# Designing a binder for a bacterial DUF1697 domain-containing protein

Target sequence: MVYVALLRGINVGGNSKVEMSRLKTMFETLGCAQVLTYINSGNVIFSDPRPASKLVPLIEAEIEKEFSLPVRVVLRDFANISLLNKEIPADWVNDTTQKTDVMFLWEELDNEDVMQKLQIKPDLDRVRYLPGAVVWNVDRDKVTRSGMLRLVGTPVYKLMTIRNVNTLRKLFALMSNIKEA

Starting minibinder: SKKKKKRIEKIFENISKSLKKAFGSKDETKEIIKFLNNFLKEIIEKGDEKFEQADDNIFEILEQLLEKFGLSEKELEKLMKGFEELILIKSE

All structures and binding outcomes here are computed predictions, not measurements.

## Trial 1: glutamate 49 to valine, aspartate 56 to histidine, glutamate 77 to threonine

In binder helix 3, Glu49 touches the target's Tyr38 and Ile39, while Asp56 hydrogen-bonds to its Ser41, Asn164 and Thr167. Glu77, in helix 4, pairs with target Arg150. What would you expect these changes to do to binding?

They are predicted to weaken it. Val49 loses contact, Thr77 loses the salt bridge, and His56 trades its hydrogen bonds for one to target Ile162's backbone. Histidine probably fits this polar site poorly.

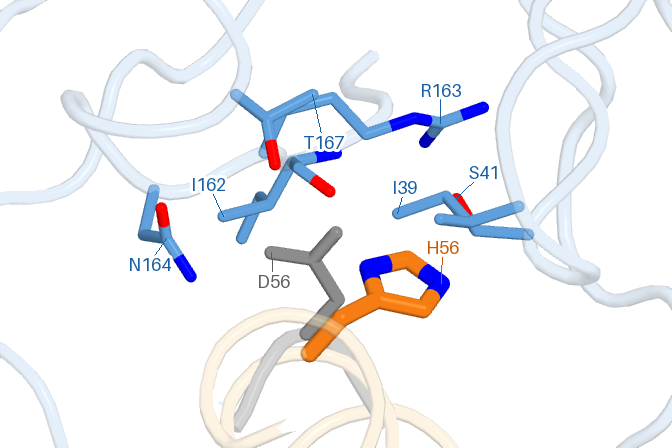
Aspartate 56 (gray) to histidine (orange), with target Ser41, Ile162, Asn164 and Thr167 (blue). Dashes in these pictures mark polar contacts in a single prediction; the discussion ignores those that don't recur across predictions.

## Trial 2: phenylalanine 51 to tyrosine, glutamate 52 to tyrosine, glutamine 64 to lysine

Along binder helix 3, Phe51 grazes the target, Glu52 hydrogen-bonds to its Asn164 and Asn166, and Gln64 touches its Val12. Would you regret ordering this variant?

Probably, as predicted binding worsens. Lys64 keeps its contact, but neither tyrosine engages much. Losing Glu52's hydrogen bonds may contribute.

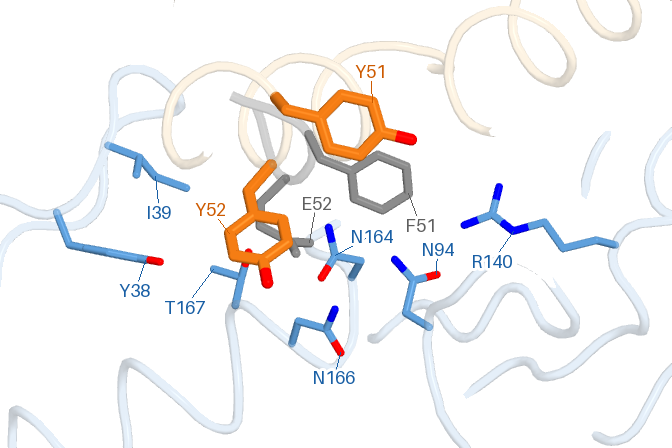
Glutamate 52 and phenylalanine 51 to tyrosine, near target Asn94, Asn164 and Asn166.

## Trial 3: phenylalanine 51 to alanine, glutamate 67 to glutamine, glutamate 77 to arginine

The binder's Phe51 makes little contact, while Glu67 and Glu77 form salt bridges with target Lys158 and Arg150, respectively. Would this variant bind less well than the working design?

No, about as well, by prediction. Both bridges go, suggesting they are dispensable. Arg77 rests against target Thr144 and Leu149, perhaps offsetting repulsion from Arg150.

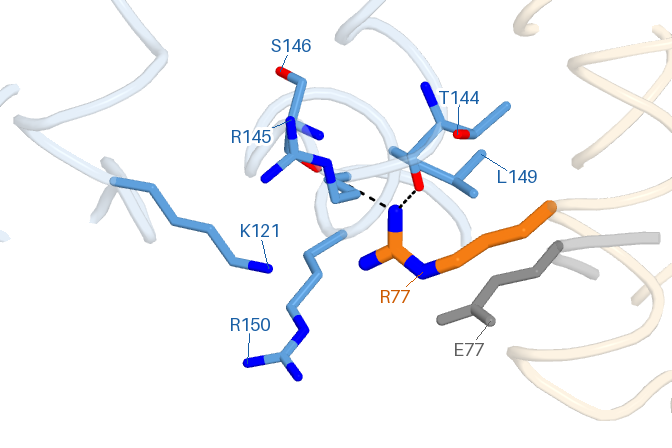
Glutamate 77 to arginine, near target Thr144, Leu149 and Arg150.

## Trial 4: glutamine 53 to asparagine, leucine 62 to glycine, leucine 76 to glutamine

The binder's Gln53 touches target Ile39 and Asn40. Leu62 lies against target Val152, which Leu76 brushes. Is this variant a stronger or weaker binder?

Weaker, in the prediction. Asn53 gains a hydrogen bond to target Ser41's backbone, but Gly62 and Gln76 hardly reach Val152. Removing the leucines probably costs hydrophobic packing, and glycine may loosen helix 3.

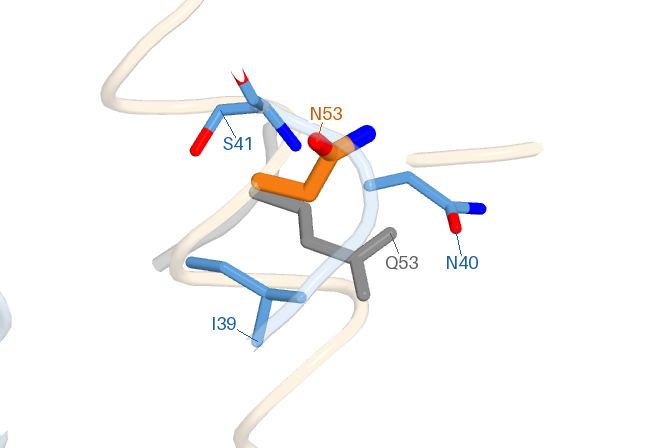
Glutamine 53 to asparagine, beside target Ile39, Asn40 and Ser41.

## Trial 5: aspartate 55 to lysine, leucine 76 to methionine, glutamate 77 to phenylalanine

Asp55, in binder helix 3, hydrogen-bonds to target Asn94 and pairs with its Lys99 and Arg140. The binder's Leu76 skims target Leu149 and Val152, and its Glu77 pairs with target Arg150. How should binding respond?

It is predicted to weaken greatly. Met76 and Phe77 find hydrophobic contacts, but Lys55 loses aspartate's bonds. A positive charge probably sits badly beside the target's lysine and arginine.

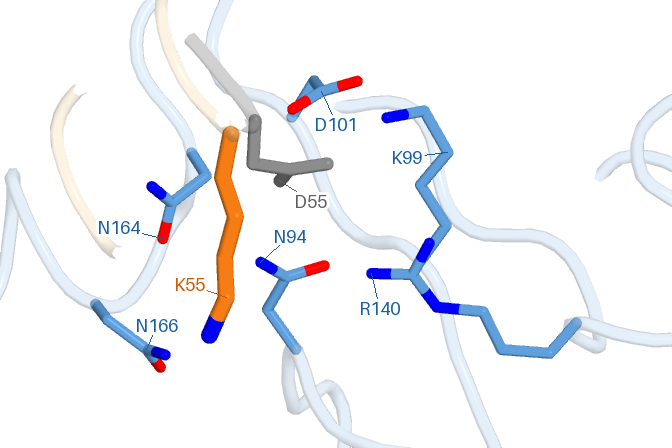
Aspartate 55 to lysine, near target Asn94, Lys99 and Arg140.

## Trial 6: phenylalanine 35 to leucine, phenylalanine 39 to alanine, aspartate 55 to threonine

In binder helix 2, Phe35 touches target Asn15 and Phe39 grazes target Gly13. Asp55 pairs with the target's Lys99 and Arg140. Would ordering this one be a mistake?

Probably, as predicted binding is far worse. No reliable bound arrangement emerges, so contacts cannot explain the result. Threonine lacks aspartate's charge, and shrinking the phenylalanines might destabilize the binder.

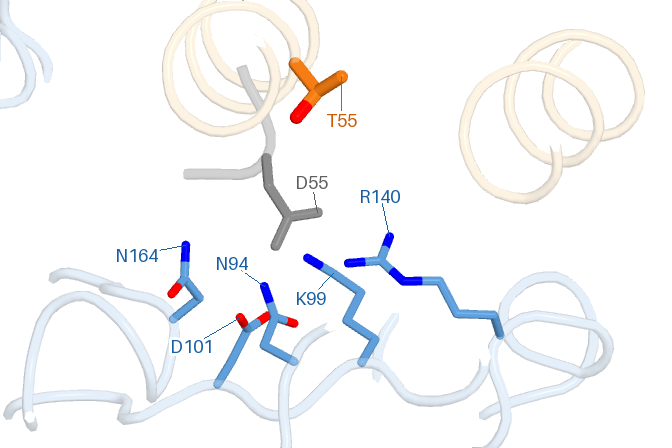
Aspartate 55 to threonine, overlaid on the earlier design's pose near target Lys99 and Arg140.

## Trial 7: asparagine 38 to leucine, glutamate 60 to tryptophan, glutamate 77 to arginine

The binder's Asn38 hydrogen-bonds to target Gly13's backbone. Its Glu60 touches target Gly9 and Val12 and hydrogen-bonds to Tyr157, and its Glu77 pairs with target Arg150. Would binding suffer?

No, it is predicted to stay about level. Leu38 still touches Gly13, and Arg77 makes little contact. Trp60 preserves the packing and its backbone bond to Tyr157, so the lost side-chain bonds may matter little.

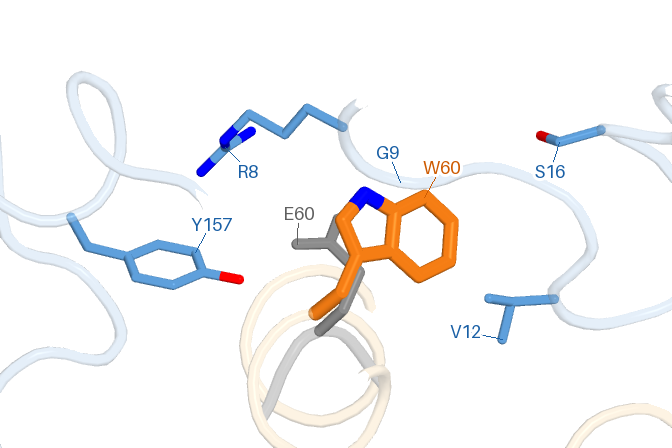
Glutamate 60 to tryptophan, near target Gly9, Val12 and Tyr157.

## Trial 8: glutamine 53 to leucine, leucine 62 to phenylalanine, leucine 88 to valine

The binder's Gln53 touches target Ile39 and Asn40, its Leu62 meets target Val152, and its Leu88, in helix 4, meets target Thr96. Is the variant stronger or weaker?

Weaker, as modelled. Leu53 shifts toward target Ser41, Phe62 adds target Leu149, and Val88 loses contact. These mixed effects offer no clear explanation.

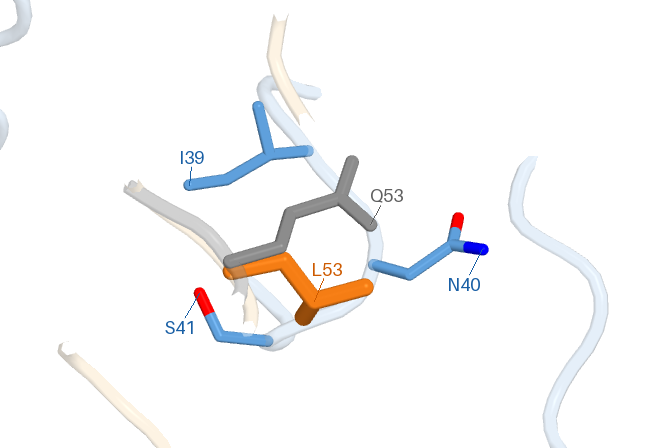
Glutamine 53 to leucine, beside target Ile39, Asn40 and Ser41.

## Trial 9: asparagine 38 to tyrosine, glutamine 53 to alanine, serine 91 to tyrosine

The binder's Asn38 meets target Gly13 and Gly14, and its Gln53 meets target Ile39 and Asn40. Ser91, ending helix 4, just reaches target Thr96. What do you expect for binding?

It is predicted to strengthen, and this becomes the working design. Tyr38 covers the glycines, while small Ala53 fits against target Ile39, Asn40 and Ser41. Tyr91 touches Thr96 and hydrogen-bonds to target Asn94, plausibly extending the interface. The changes share the credit.

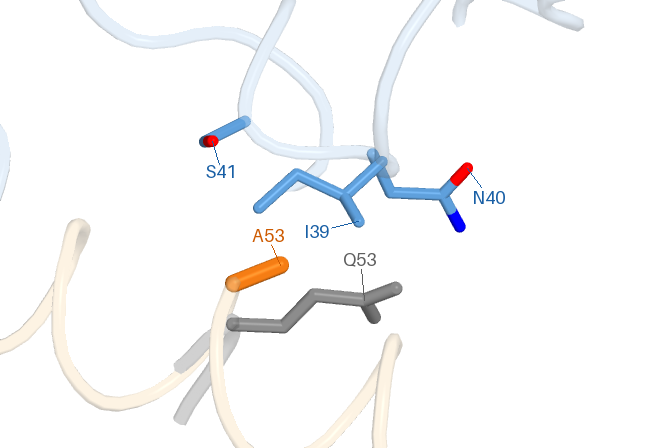
Glutamine 53 to alanine, beside target Ile39, Asn40 and Ser41.

## Trial 10: glutamate 73 to phenylalanine, glutamate 84 to aspartate, leucine 88 to valine

Along binder helix 4, Glu73 pairs with target Arg150, Glu84 pairs with target Arg140, and Leu88 now touches that same Arg140. Would you regret this order?

No, predicted binding improves, and all three changes carry forward. Phe73 lies against target Leu149 and Arg150, Asp84 keeps the salt bridge, and Val88 touches target Thr96 and Arg140. An aromatic contact and shorter side chains may seat the helix more snugly.

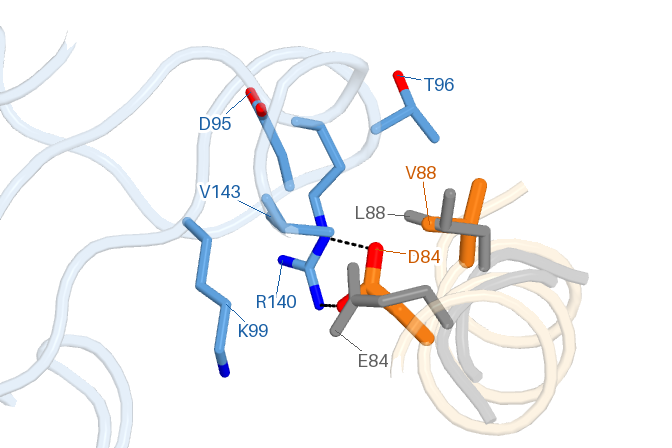
Glutamate 84 to aspartate and leucine 88 to valine, near target Thr96, Arg140 and Val143.

## Trial 11: tyrosine 38 to asparagine, glutamate 52 to asparagine, aspartate 55 to glutamate

The binder's Tyr38 covers target Gly13 and Gly14, its Glu52 bonds to target Asn164 and Asn166, and its Asp55 pairs with target Lys99 and Arg140. Would this variant bind less well?

No, about equally in the prediction, and the working design stays. Asn38 and Asn52 make only faint contact, so neither old residue seems essential. Glu55 retains the salt bridges, suggesting that charge matters more than length here.

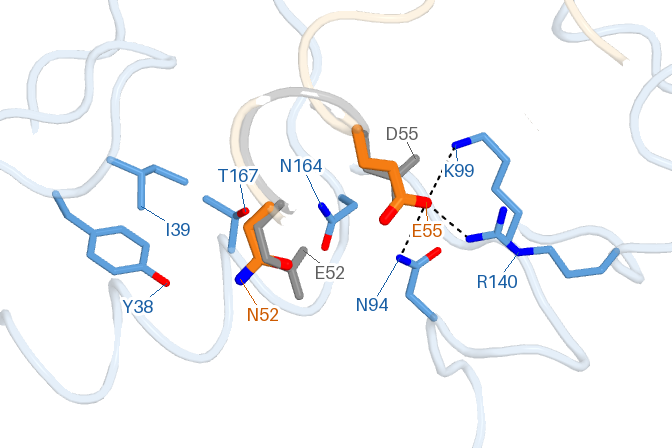
Aspartate 55 to glutamate and glutamate 52 to asparagine, near target Lys99, Arg140 and Asn164.

## Trial 12: tyrosine 38 to aspartate, asparagine 57 to tyrosine, leucine 66 to methionine

The binder's Tyr38 covers target Gly13 and Gly14. In helix 3, Asn57 touches target Val12 and Leu66 touches target Val152. Stronger or weaker?

Predicted binding is weaker. Tyr57 gains a hydrogen bond to target Asn11's backbone and Met66 adds target Gly153, but Asp38 disengages. The binder's Glu52 also loses target Asn166, so bulky Tyr57 may be shifting the fit.

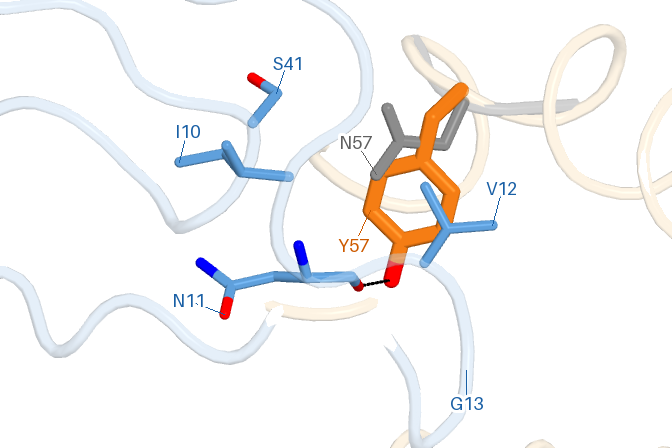
Asparagine 57 to tyrosine, near target Asn11, Val12 and Ser41.

## Trial 13: glutamine 64 to leucine, aspartate 84 to glutamate, tyrosine 91 to serine

The binder's Gln64 now hydrogen-bonds to target Asn15, its Asp84 pairs with target Arg140, and its Tyr91 bonds to target Asn94 and Asn166. What should happen to binding?

It is expected to weaken. Glu84 keeps the bridge, but Leu64 merely touches target Gly13 and Ser91 only skims target Thr96. The lost hydrogen bonds and ring packing are plausible causes.

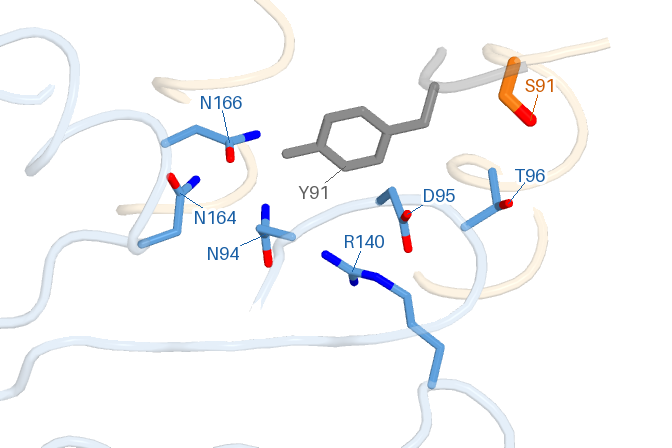
Tyrosine 91 to serine, near target Asn94, Thr96 and Asn166.

## Trial 14: alanine 53 to glutamate, aspartate 56 to threonine, glutamate 77 to leucine

The binder's Ala53 fits against target residues 39 to 41, its Asp56 bonds to target Ser41, Asn164 and Thr167, and its Glu77 touches target Leu149. Would you regret ordering this?

Probably, since predicted binding falls sharply. Glu53 bonds to target Asn40's backbone and Leu77 adds target Thr144, but Thr56 only touches target Arg163. Threonine apparently cannot reproduce the carboxylate's hydrogen-bond network.

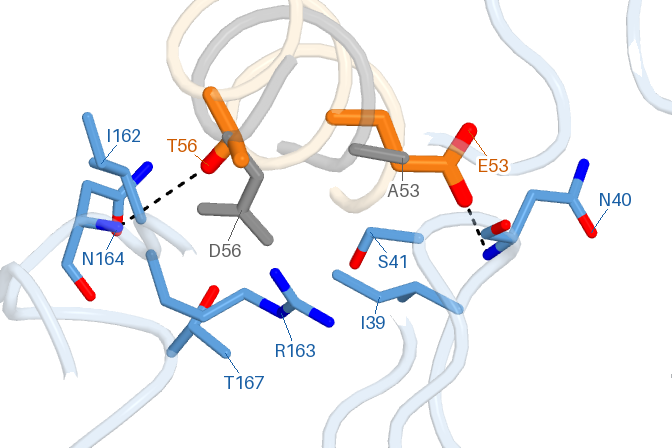
Aspartate 56 to threonine and alanine 53 to glutamate, near target Asn40, Ser41, Arg163 and Asn164.

## Trial 15: threonine 29 to leucine, aspartate 48 to glutamate, glutamate 63 to phenylalanine

The binder's Thr29 and Asp48 have no lasting target contact. Glu63, in helix 3, bonds to target Gly153's backbone and pairs with its Lys158. Would this variant bind less well?

No, it is predicted to bind better and becomes the working design. Phe63 lies against target Val152, Tyr157 and Lys158, whose nonpolar surfaces probably suit a ring. Leu29 and Glu48 stay off the interface, though they could help indirectly.

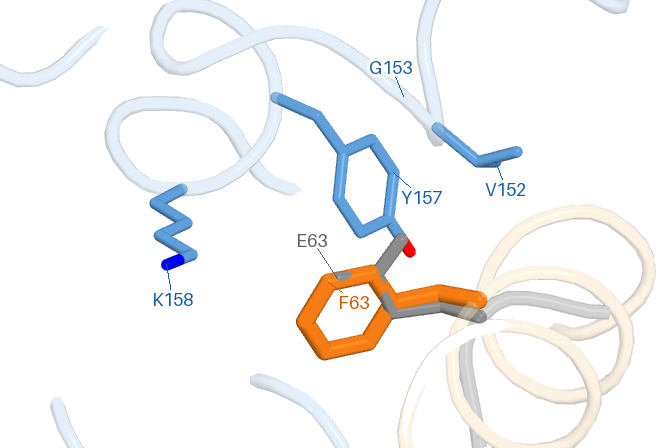
Glutamate 63 to phenylalanine, near target Val152, Tyr157 and Lys158.

## Trial 16: phenylalanine 73 to alanine, leucine 76 to phenylalanine, tyrosine 91 to tryptophan

The binder's Phe73 rests on target Arg150, its Leu76 skims target Leu149 and Val152, and its Tyr91 bonds to target Asn94 and Asn166. Is the variant stronger or weaker?

Much weaker, by prediction. Phe76 gains packing, but Ala73 loses contact, and Trp91 touches Asn94 without hydrogen-bonding. Both the ring at 73 and the hydroxyl at 91 may matter.

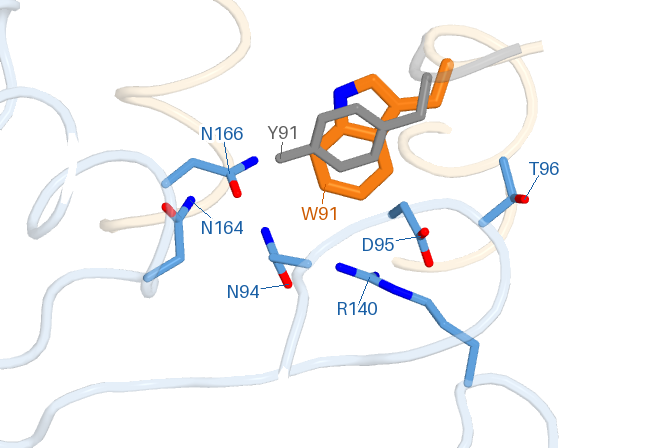
Tyrosine 91 to tryptophan, near target Asn94, Asp95 and Arg140.

## Trial 17: aspartate 56 to threonine, aspartate 84 to glutamine, tyrosine 91 to lysine

The binder's Asp56 bonds to target Ser41, Asn164 and Thr167, its Asp84 pairs with target Arg140, and its Tyr91 bonds to target Asn94 and Asn166. What would you expect of binding?

A large predicted drop. Thr56 again loses the network, Gln84 swaps the salt bridge for a hydrogen bond, and Lys91 touches only target Thr96. These polar losses probably add up.

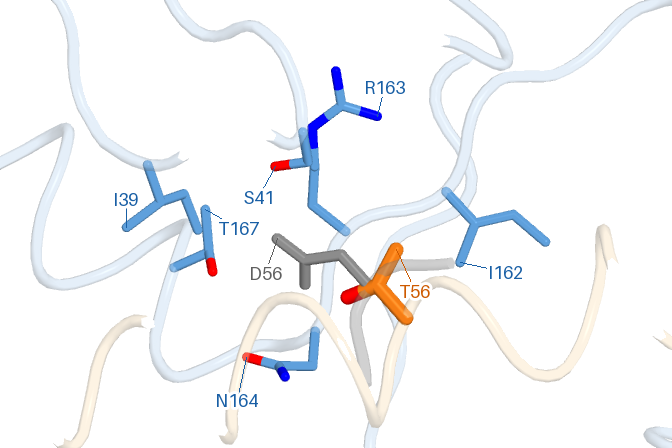
Aspartate 56 to threonine, near target Ser41, Arg163, Asn164 and Thr167.

## Trial 18: lysine 68 to arginine, valine 88 to serine, tyrosine 91 to proline

The binder's Lys68 grazes target Asn15, its Val88 touches target Thr96 and Arg140, and its Tyr91 bonds to target Asn94 and Asn166. Is this an order you would regret?

Probably, as predicted binding is far worse. Arg68 changes little, but Ser88 nearly loses contact and Pro91 disengages. Proline lacks tyrosine's hydroxyl and may also fray the helix end.

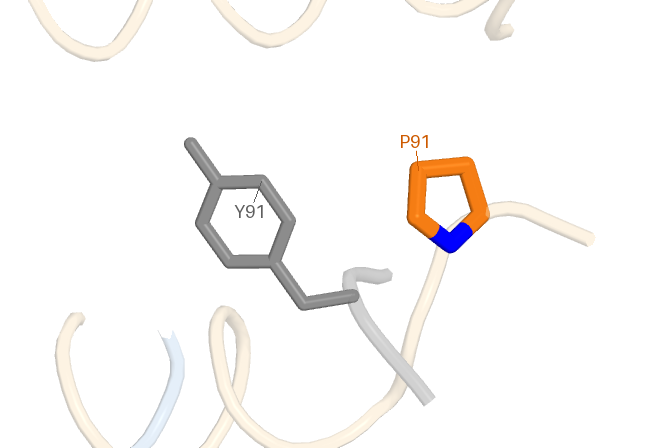
Tyrosine 91 to proline, with the earlier binder overlaid on the new pose and no target residue near enough to draw.

## The final design

The best design carries the changes from trials 9, 10 and 15. It has a confidently modelled interface and is predicted to bind far better than the starting minibinder.

Final sequence: SKKKKKRIEKIFENISKSLKKAFGSKDELKEIIKFLNYFLKEIIEKGEEKFEAADDNIFEILFQLLEKFGLSFKELEKLMKGFDELIVIKYE

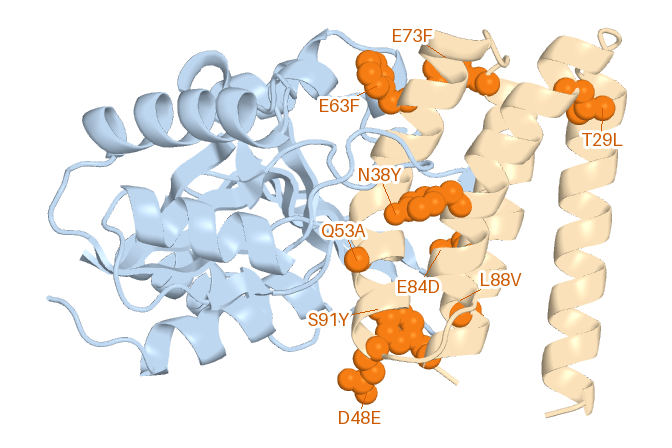
The final complex, with the target pale blue, the binder pale orange and changed side chains as orange spheres.

## What this target wants from a binder

Because changes come in groups, each position's role is inferred. The predictions favor aspartate at binder position 56, bonding to target Ser41, Asn164 and Thr167, and acids at 55 and 84, facing target Lys99 and Arg140. Tyrosine at 91 supplies both packing and hydrogen bonds around target Asn94.

They also favor nonpolar contact with the target's stretch from Met148 to Lys158, through binder Phe59, never changed here, and phenylalanines at 63 and 73. Small alanine suits binder position 53, while 60 and 77 tolerate quite different side chains.

The predictions argue against losing the negative charge at binder position 55, replacing Asp56 or Tyr91, or trimming away the side chains at 62 and 73.